# Antibody Fv variants against an XkdX family protein

The target is an XkdX family protein from Bacillales: MAETLRQRLVRGYAYSIFVDGMRTFSGTNDSYHQEIKQYAAENFTVEQLDNALAKGWITQREYDDTVALRITDPEDPAIIQV

The starting Fv, with VH and VL each numbered sequentially: VH: QVQLVQSGAEVKKPGASVKVSCKAFGYTSTRSFNHWVRQAPGQGLEWVGWIFTHDGNTKYAQKFQGRVTMTRDTSISTAYMELSRLRSDDTAVYYCARPGEDHYAGVMAVWGQGTMVTVSS VL: DIQMTQSPSSVSASVGDRVTIACRASQDISNNLNWYQQRPGKAPQLLIYAADSLESGVPSRFSGSGSGTDFTLTINSLQPEDFATYYCQQGYDEPLTFGGGTKLEIK

In silico complex, binder last:
């Protein structure tokens, strides 16, 4: 299935927020927030999420919400206790 | 309701070490930055460093590098700061602090009561 | 390191006065500037975060403004409990740094 326009926007926002630090959740339409968190949980490493928190690009709540969406892997200690 | 409670006052001689504890209550996340800040008598606030409670990663201010070690025990929700090779100018109140849920990592929303460390011969 | 220059170092004022305290960063810190109040013998307490966001439970007579390098804390209509020392702090980059403080005294 081809990526929809909305999915492209969500991916772009997720990179801008979590990887580049060029955008914030508060500066992004609320209707995208859950999808952005879901994209980040599925596609970015825990180290990238930790860095986004440490750099002040996301709040503690935004970080915790995103980590809670990660698929639990019993062999990955970085994400299993959320 | 969120609260940080620190260990009691310490009196030390030059050359000794001190370890201060900071226990978190009412906090639901084990993934937070725990800051340490000190204040010498009559002086301003000085950041010592932070520890990320989830993985134990740390950052220290350069002047403390090599003398400070921050650790945590997640099973009892406690962070620690150990300062070695103490000298008289390390005399200060040492605070722990953490951001709240709506804050970025560098915001110190919740503070412990402080631990007085006195270094004298 | 990011230096935080706070002015004035002290101010004498009366109940009901309006007071402004300035804080200047040595480089652009966006809005990552926090303000704290410290009463004698007590731990600091957060007043303002992200330059202009009022912390829950803090009276509305406190407000913050600024972005980039120049920031201001304003206290409208001082109350007796506001006589304390105030610190700015940048959370932009390690080492996290504080201003030198402003002691607000009864005139």
């Amino acid at each position: 299935m081809a990526e929809t326009l909305r999915q492209r926007l969500v991916r772009g926002y997720a990179y801008s927020i979590f990887v580049d630090g060029m955008r914030t959740f508060s500066g992004t339409n609320d209707s995208y927030h859950q999808e952005i968190k879901q994209y980040a949980a599925e596609n970015f490493t825990v180290e990238q999420l930790d860095n986004a928190l440490a750099k002040g690009w996301i709040t503690q709540r935004e970080y915790d919400d995103t980590v809670a969406l990660r698929i639990t892997d019993p062999e990955d200690p970085a994400i299993i206790q959320v | 309701q969120v609260q940080l409670v620190q260990s009691g006052a310490e009196v030390k001689k030059p050359g000794a070490s001190v370890k201060v504890s900071c226990k978190a209550f009412g906090y639901t996340s084990t993934r937070s930055f725990n800051h340490w800040v000190r204040q010498a008598p009559g002086q301003g606030l000085e950041w010592v460093g932070w520890i990320f409670t989830h993985d134990g990663n740390t950052k220290y201010a350069q002047k403390f590098q090599g003398r400070v070690t921050m650790t945590r025990d997640t099973s009892i929700s406690t962070a620690y700061m150990e300062l070695s090779r103490l000298r008289s100018d390390d005399t200060a109140v040492y605070y722990c602090a953490r951001p709240g849920e709506d804050h970025y990592a560098g915001v110190m929303a919740v503070w412990g009561q402080g631990t007085m460390v006195t270094v004298s011969s | 390191d990011i230096q935080m220059t706070q002015s004035p170092s002290s101010v004498s004022a009366s109940v009901g006065d309006r007071v402004t305290i300035a804080c200047r960063a040595s480089q652009d810190i966006s809005n990552n500037l926090n303000w704290y109040q410290q009463r004698p013998g007590k731990a600091p307490q957060l007043l303002i975060y992200a330059a202009d966001s009022l912390e829950s439970g803090v009276p509305s007579r406190f407000s913050g403004s600024g972005s980039g390098t120049d920031f201001t804390l304003t206290i409208n209509s001082l109350q007796p409990e506001d006589f304390a020392t105030y610190y700015c702090q940048q959370g932009y980059d390690e080492p996290l740094t504080f201003g030198g403080g402003t002691k607000l005294e009864i005139k």

Every structure and every gain or loss in binding described here is a prediction, not a measurement.

## VH S32→Q and D55→K

The first mutant combines VH S32→Q in CDR-H1 with VH D55→K in CDR-H2, and predicted affinity rises. The aspartate sits near the like charge of target D50, whereas lysine forms salt bridges with target E47 and D50. VH residue 32 only grazes target Q60 in either form, and VH F52 loses its packing against target L53. The charge reversal is the likelier explanation, though it is not tested alone. Both changes carry forward into the parent, the best design so far.

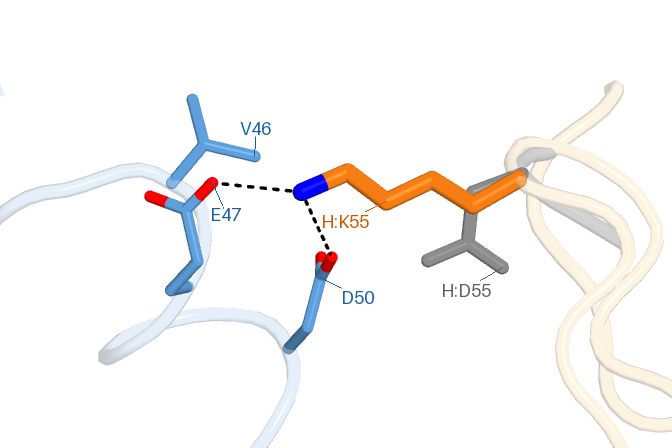
VH D55→K beside target V46, E47 and D50, with the old side chain gray, the new one orange and target residues blue. In every panel, a dashed line is a polar contact in that particular model; some don't hold up in repeat predictions, and the text doesn't count them.

## VH R31→N

VH R31→N, in CDR-H1, is predicted to destabilize the complex severely. The arginine makes a backbone hydrogen bond to target Q60, hydrogen-bonds to target Y63 and lies against target Y63 and V67. Asparagine is probably too short to cover that surface, but the mutant cannot be placed reliably, so its contacts are unknown.

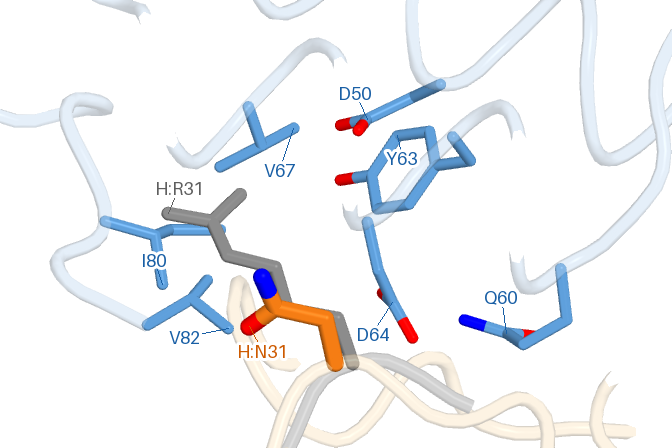
VH R31→N among target residues including Q60, Y63 and V67.

## VH F33→I

With VH F33→I in CDR-H1, the modelled interaction gets stronger. Phenylalanine covers target L53 and A54, while isoleucine reaches only A54. Nearby, however, VH W50 now meets target A54, and VH F52 settles against target L53 and Y63. The smaller side chain may let these rings seat better, outweighing the loss of VH K55's salt bridge to target E47 and VH A105's contact with target L53. This mutant becomes the parent.

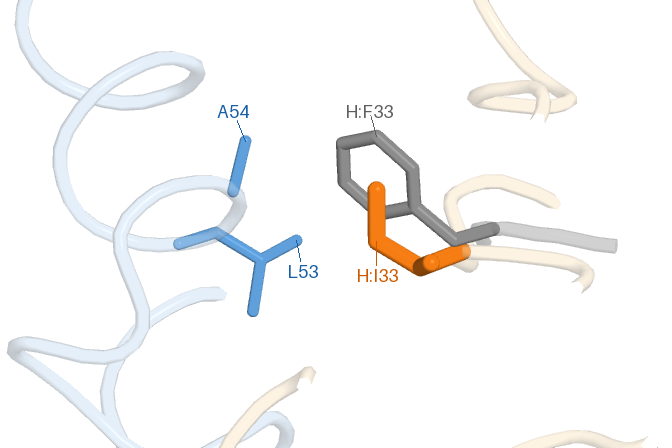
VH F33→I next to target L53 and A54.

## VH F52→N

Predicted affinity falls steeply with VH F52→N in CDR-H2. In the parent, the ring rests against target D50, L53 and Y63, a partly hydrophobic patch that a small polar amide would presumably fill poorly. The mutant's position on the target is too uncertain to confirm this.

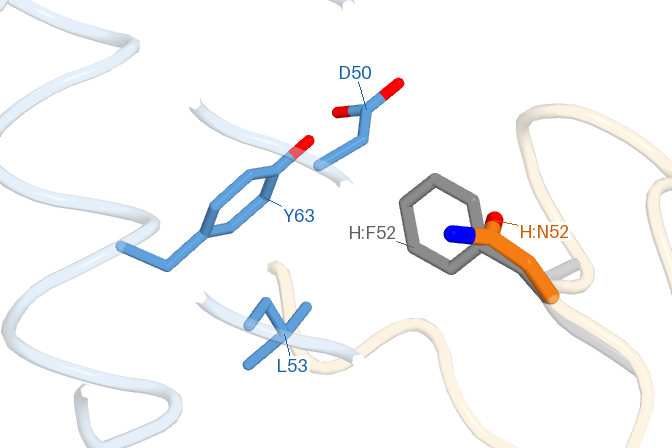
VH F52→N near target D50, L53 and Y63, with the mutant laid onto the parent's pose.

## VH Y104→K

In CDR-H3, VH Y104→K weakens the modelled interaction. Tyrosine spreads across the target loop of G56, W57, I58 and T59, while lysine holds on to G56 alone. A thin, flexible chain seems a poor substitute for a broad ring here, even though VH K55 regains its salt bridge to target E47.

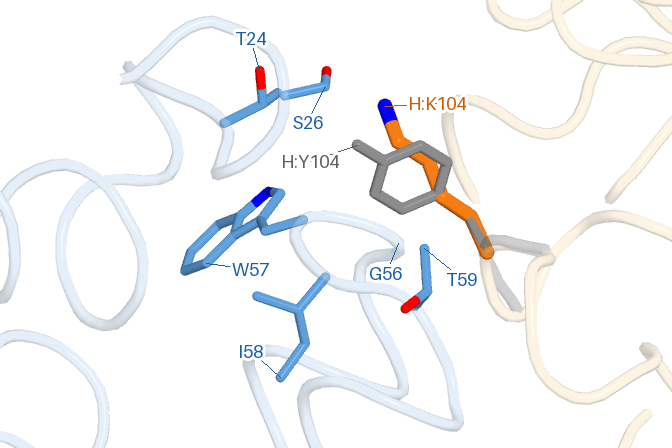
VH Y104→K at target residues including G56, W57, I58 and T59.

## VH D102→H and H103→Q

Together, the CDR-H3 changes VH D102→H and H103→Q lower predicted affinity sharply. The aspartate's salt bridge with target R61 gives way to a histidine that merely brushes target T59 and R61. VH residue 103 keeps its main-chain hydrogen bond with target Q60, which needs no particular side chain. The lost charge pair may contribute, but the effects of the two changes cannot be separated.

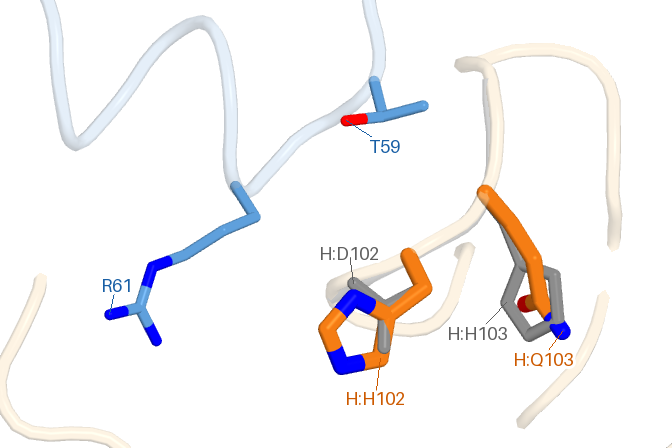
VH D102→H and H103→Q beside target T59 and R61.

## VH R31→T and Y104→N

Pairing VH R31→T with VH Y104→N makes the modelled interaction much weaker. Short polar residues replace both the arginine on target Y63 and V67 and the tyrosine on the target's G56–T59 loop. No dependable binding geometry emerges, so a loss of packing at both sites is only an inference.

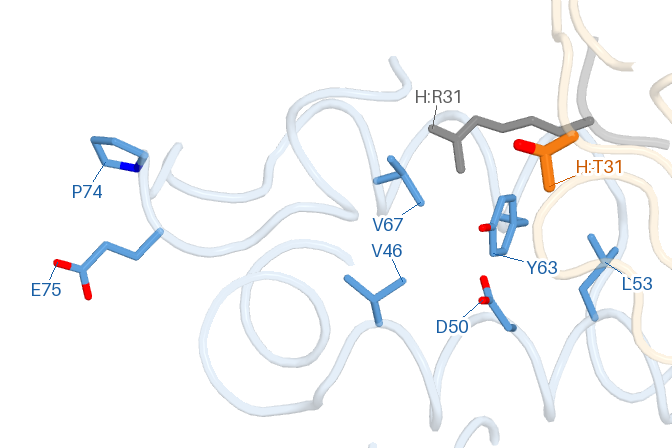
VH R31→T among target residues including L53, Y63 and V67.

## VH F52→L and E101→W

VH F52→L, with VH E101→W in CDR-H3, is predicted to destabilize the complex greatly. Leucine still touches target D50 but no longer L53 or Y63. Tryptophan keeps the glutamate's packing and main-chain bond with target R61 but cannot make its salt bridge; it adds packing on target Q60 and a hydrogen bond to target D64. Meanwhile VH S29 loses its hydrogen bond to D64, and VH H54 gains one to target D50. The new contacts apparently do not repay the lost ones.

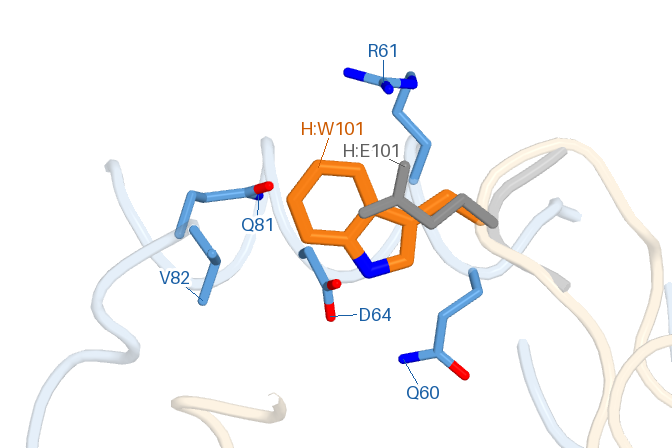
VH E101→W near target residues including Q60, R61 and D64.

## VH T28→V

Predicted affinity rises with VH T28→V in CDR-H1. Threonine has no lasting contact, whereas valine makes a main-chain hydrogen bond with target I80 and leans against target V82. The side chains are nearly the same shape, so trading a hydroxyl for a methyl may help the loop lie along the target's C-terminal strand. Although VH F52 loses contact with target Y63, this is the new parent.

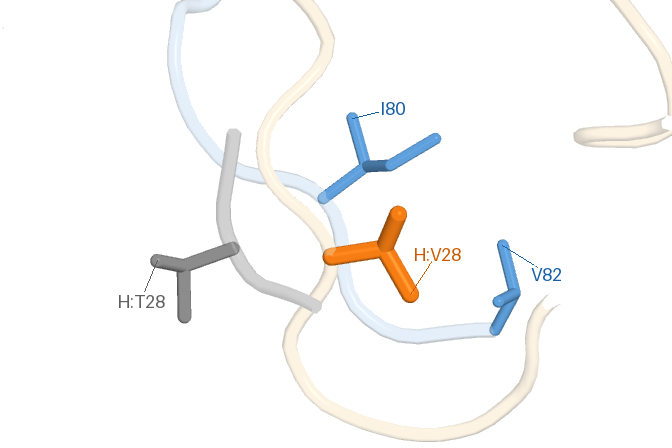
VH T28→V beside target I80 and V82, with the old binder laid onto the new pose.

## VH R31→N and G100→H

When VH R31→N is joined by VH G100→H in CDR-H3, predicted affinity drops a long way. In this parent the arginine forms a salt bridge with target D76. Asparagine loses it, while keeping the backbone bond to target Q60 and the packing on target Y63, to which it also hydrogen-bonds. VH residue 100 scarcely meets target Q60 either way, so the contacts do not reveal any cost of the histidine.

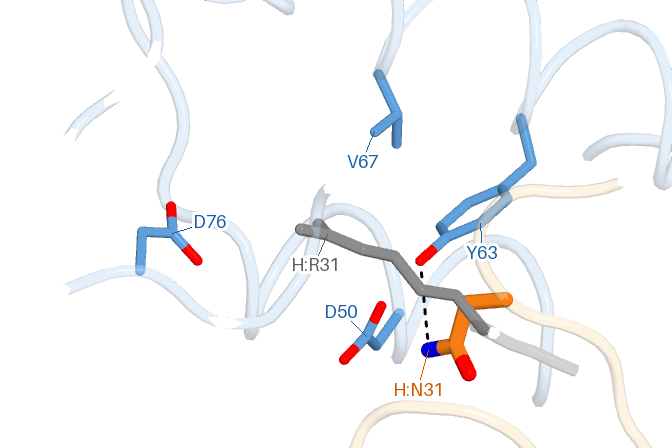
VH R31→N with target D50, Y63, V67 and D76.

## VH V28→N and VL E94→I

The modelled interaction gets far weaker with VH V28→N and, in CDR-L3, VL E94→I. Asparagine retains neither the main-chain bond to target I80 nor the packing on target V82, and VH K55 loses its salt bridge to target D50. VL E94 only skims target A54 and K55, and isoleucine makes no consistent contact. Release of the target's C-terminal strand is a plausible cause, though the VL change may contribute.

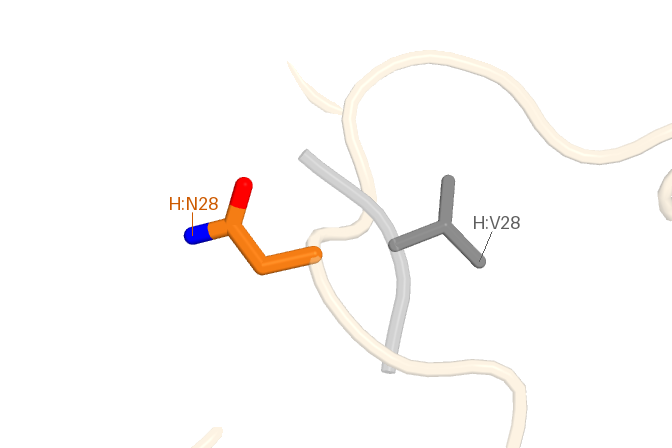
VH V28→N, with the old binder laid onto the new pose and no target residue close enough to draw.

## VH W50→K and Y104→L

VH W50→K in CDR-H2, combined with VH Y104→L, brings a large fall in predicted affinity. Lysine swaps the tryptophan's packing on target A54 for a hydrogen bond to that residue's backbone. Leucine stays on target G56, I58 and T59 but misses W57. Both changes remove an aromatic face, which probably leaves this surface less well covered.

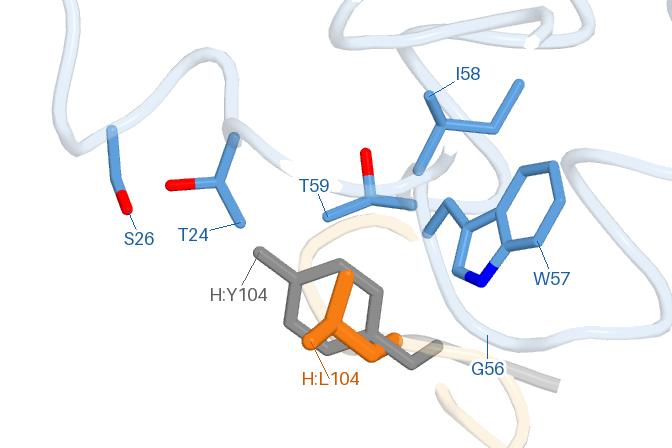
VH Y104→L at target residues including G56, W57, I58 and T59.

## VH F52→L and E101→R

The combination of VH F52→L and E101→R is predicted to destabilize the complex. Leucine contacts target D50, as phenylalanine does in this parent. Arginine keeps the main-chain bond and packing with target R61 and gains a salt bridge to target D64, but now faces R61 with a like charge. At target D50, a hydrogen bond from VH H54 appears and the salt bridge from VH K55 goes. Poorer charge pairing overall may be the reason.

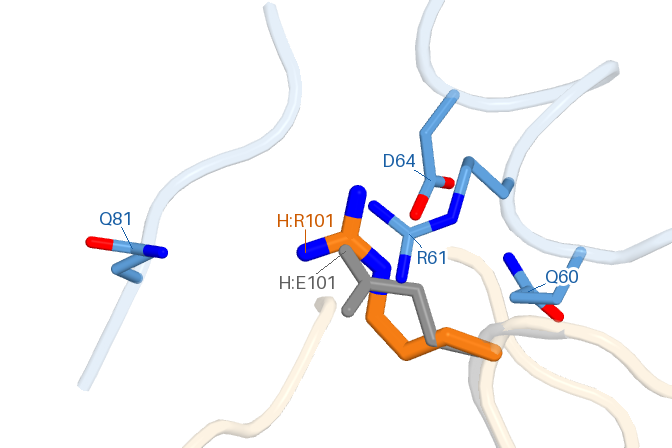
VH E101→R with target Q60, R61, D64 and Q81.

## VH G26→D and H54→S

With VH G26→D in CDR-H1 and VH H54→S in CDR-H2, the modelled interaction weakens drastically. Glycine's main-chain bond with target V82 disappears, and aspartate finds no stable partner. Serine gives up the histidine's hydrogen bond to target D76 and only just reaches target D50, which loses its salt bridge with VH K55. Both loops lose contacts, so either change could be responsible.

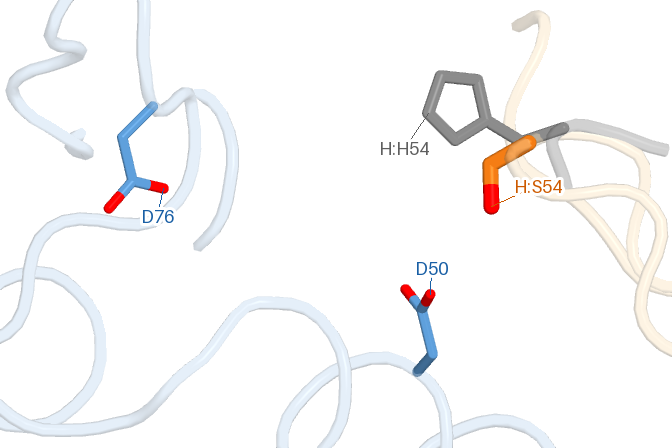
VH H54→S near target D50 and D76.

## VH Y27→Q and I33→Y

Predicted affinity falls when CDR-H1 carries VH Y27→Q and I33→Y. Glutamine touches target I79 in place of the tyrosine's hydrogen bond and packing with target Q81. VH Y33 covers target L53 and A54, as the original phenylalanine does, and VH W50 loses contact with A54. That fits the idea that a ring at VH 33 crowds its neighbour, though this mutant does not isolate the effect.

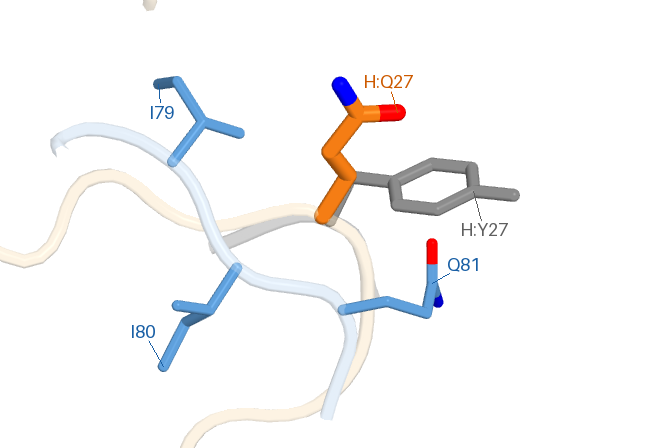
VH Y27→Q alongside target I79, I80 and Q81.

## VH Q32→V and D102→E

VH Q32→V together with VH D102→E is predicted to stabilize the complex. Valine sits against target Q60, as glutamine does in this parent. Glutamate gives up the aspartate's salt bridge with target R61 and makes only glancing contact with target T59 and R61. The contacts do not explain the gain, but they suggest that this salt bridge is dispensable here and may not alone account for the VH D102→H, H103→Q result. Both changes are kept.

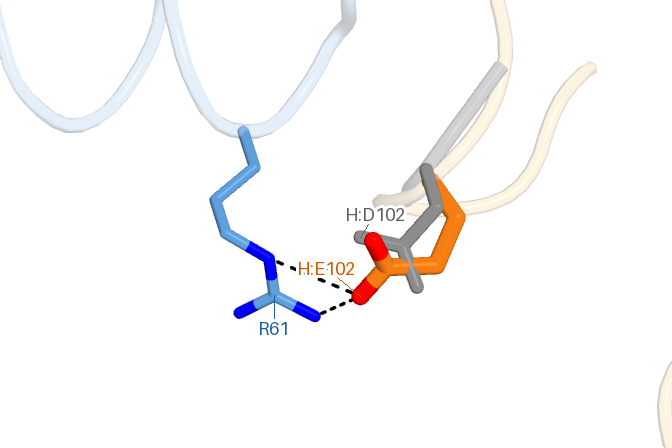
VH D102→E next to target R61.

## VH R31→N in the parent carrying V32 and E102

Made in this parent, VH R31→N lowers predicted affinity. Asparagine keeps the backbone bond to target Q60 and the packing on Y63, but loses target V67 and the salt bridge to D76. The Fv also shifts: VH F52 gains contact with target L53 and A54, and VH A105 with L53, while VH G26, V28 and S29 lose their hydrogen bonds to target V82, I80 and Q60, respectively. The arginine's reach seems to help hold CDR-H1 in register, and it is retained.

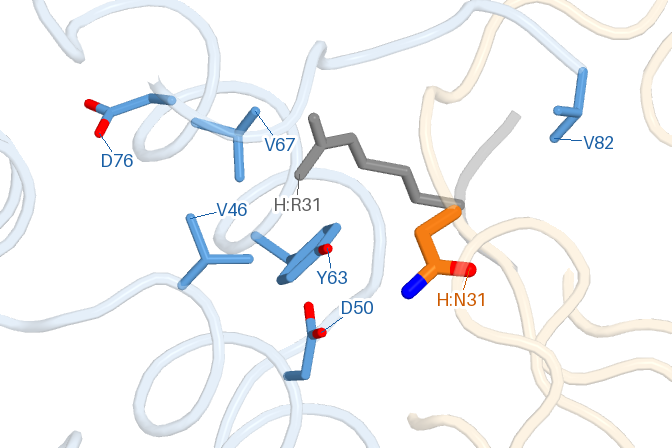
VH R31→N among target residues including Y63, V67, D76 and V82.

## The final design and what the target wants

The best design carries VH T28→V, S32→V, F33→I, D55→K and D102→E, with VL unchanged. Its predicted affinity is far above that of the start, and its interface is modelled with confidence.

Its sequence: VH: QVQLVQSGAEVKKPGASVKVSCKAFGYVSTRVINHWVRQAPGQGLEWVGWIFTHKGNTKYAQKFQGRVTMTRDTSISTAYMELSRLRSDDTAVYYCARPGEEHYAGVMAVWGQGTMVTVSS VL: DIQMTQSPSSVSASVGDRVTIACRASQDISNNLNWYQQRPGKAPQLLIYAADSLESGVPSRFSGSGSGTDFTLTINSLQPEDFATYYCQQGYDEPLTFGGGTKLEIK

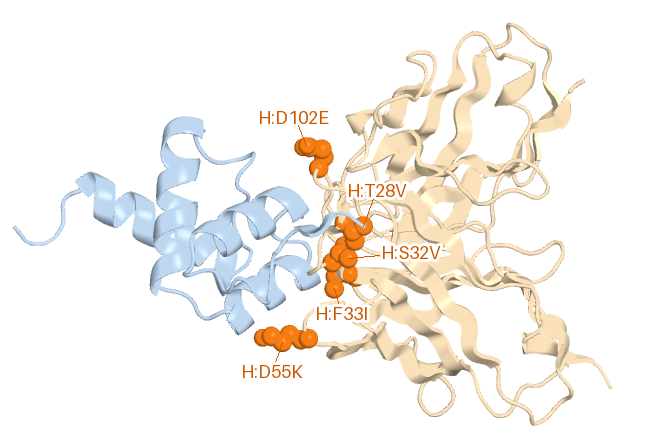
The whole final complex, with the target pale blue, the binder pale orange and side chains that differ from the start as orange spheres.

The predictions favor an interface carried by VH, with CDR-H1 paired along the target's C-terminal segment. Main-chain bonds join VH G26, V28 and T30 to target V82, I80 and A78, and valine suits VH 28 better than threonine. At VH 31 they favor arginine, long enough to cross target Y63 and V67 and reach D76.

Around target D50 and A54, the preference is for isoleucine at VH 33, beside aromatic VH W50 and F52, and probably for a positive charge at VH 55. In CDR-H3, VH Y104 covers the target's G56–T59 loop, while the backbones of VH E101 and H103 hold target R61 and Q60.

The predictions argue most directly against shortening VH R31 or replacing the rings of VH F52 and Y104 with polar side chains. Less firmly, because those changes come in pairs, they disfavor aspartate at VH 26, asparagine at VH 28 and a positive charge at VH 101 facing target R61.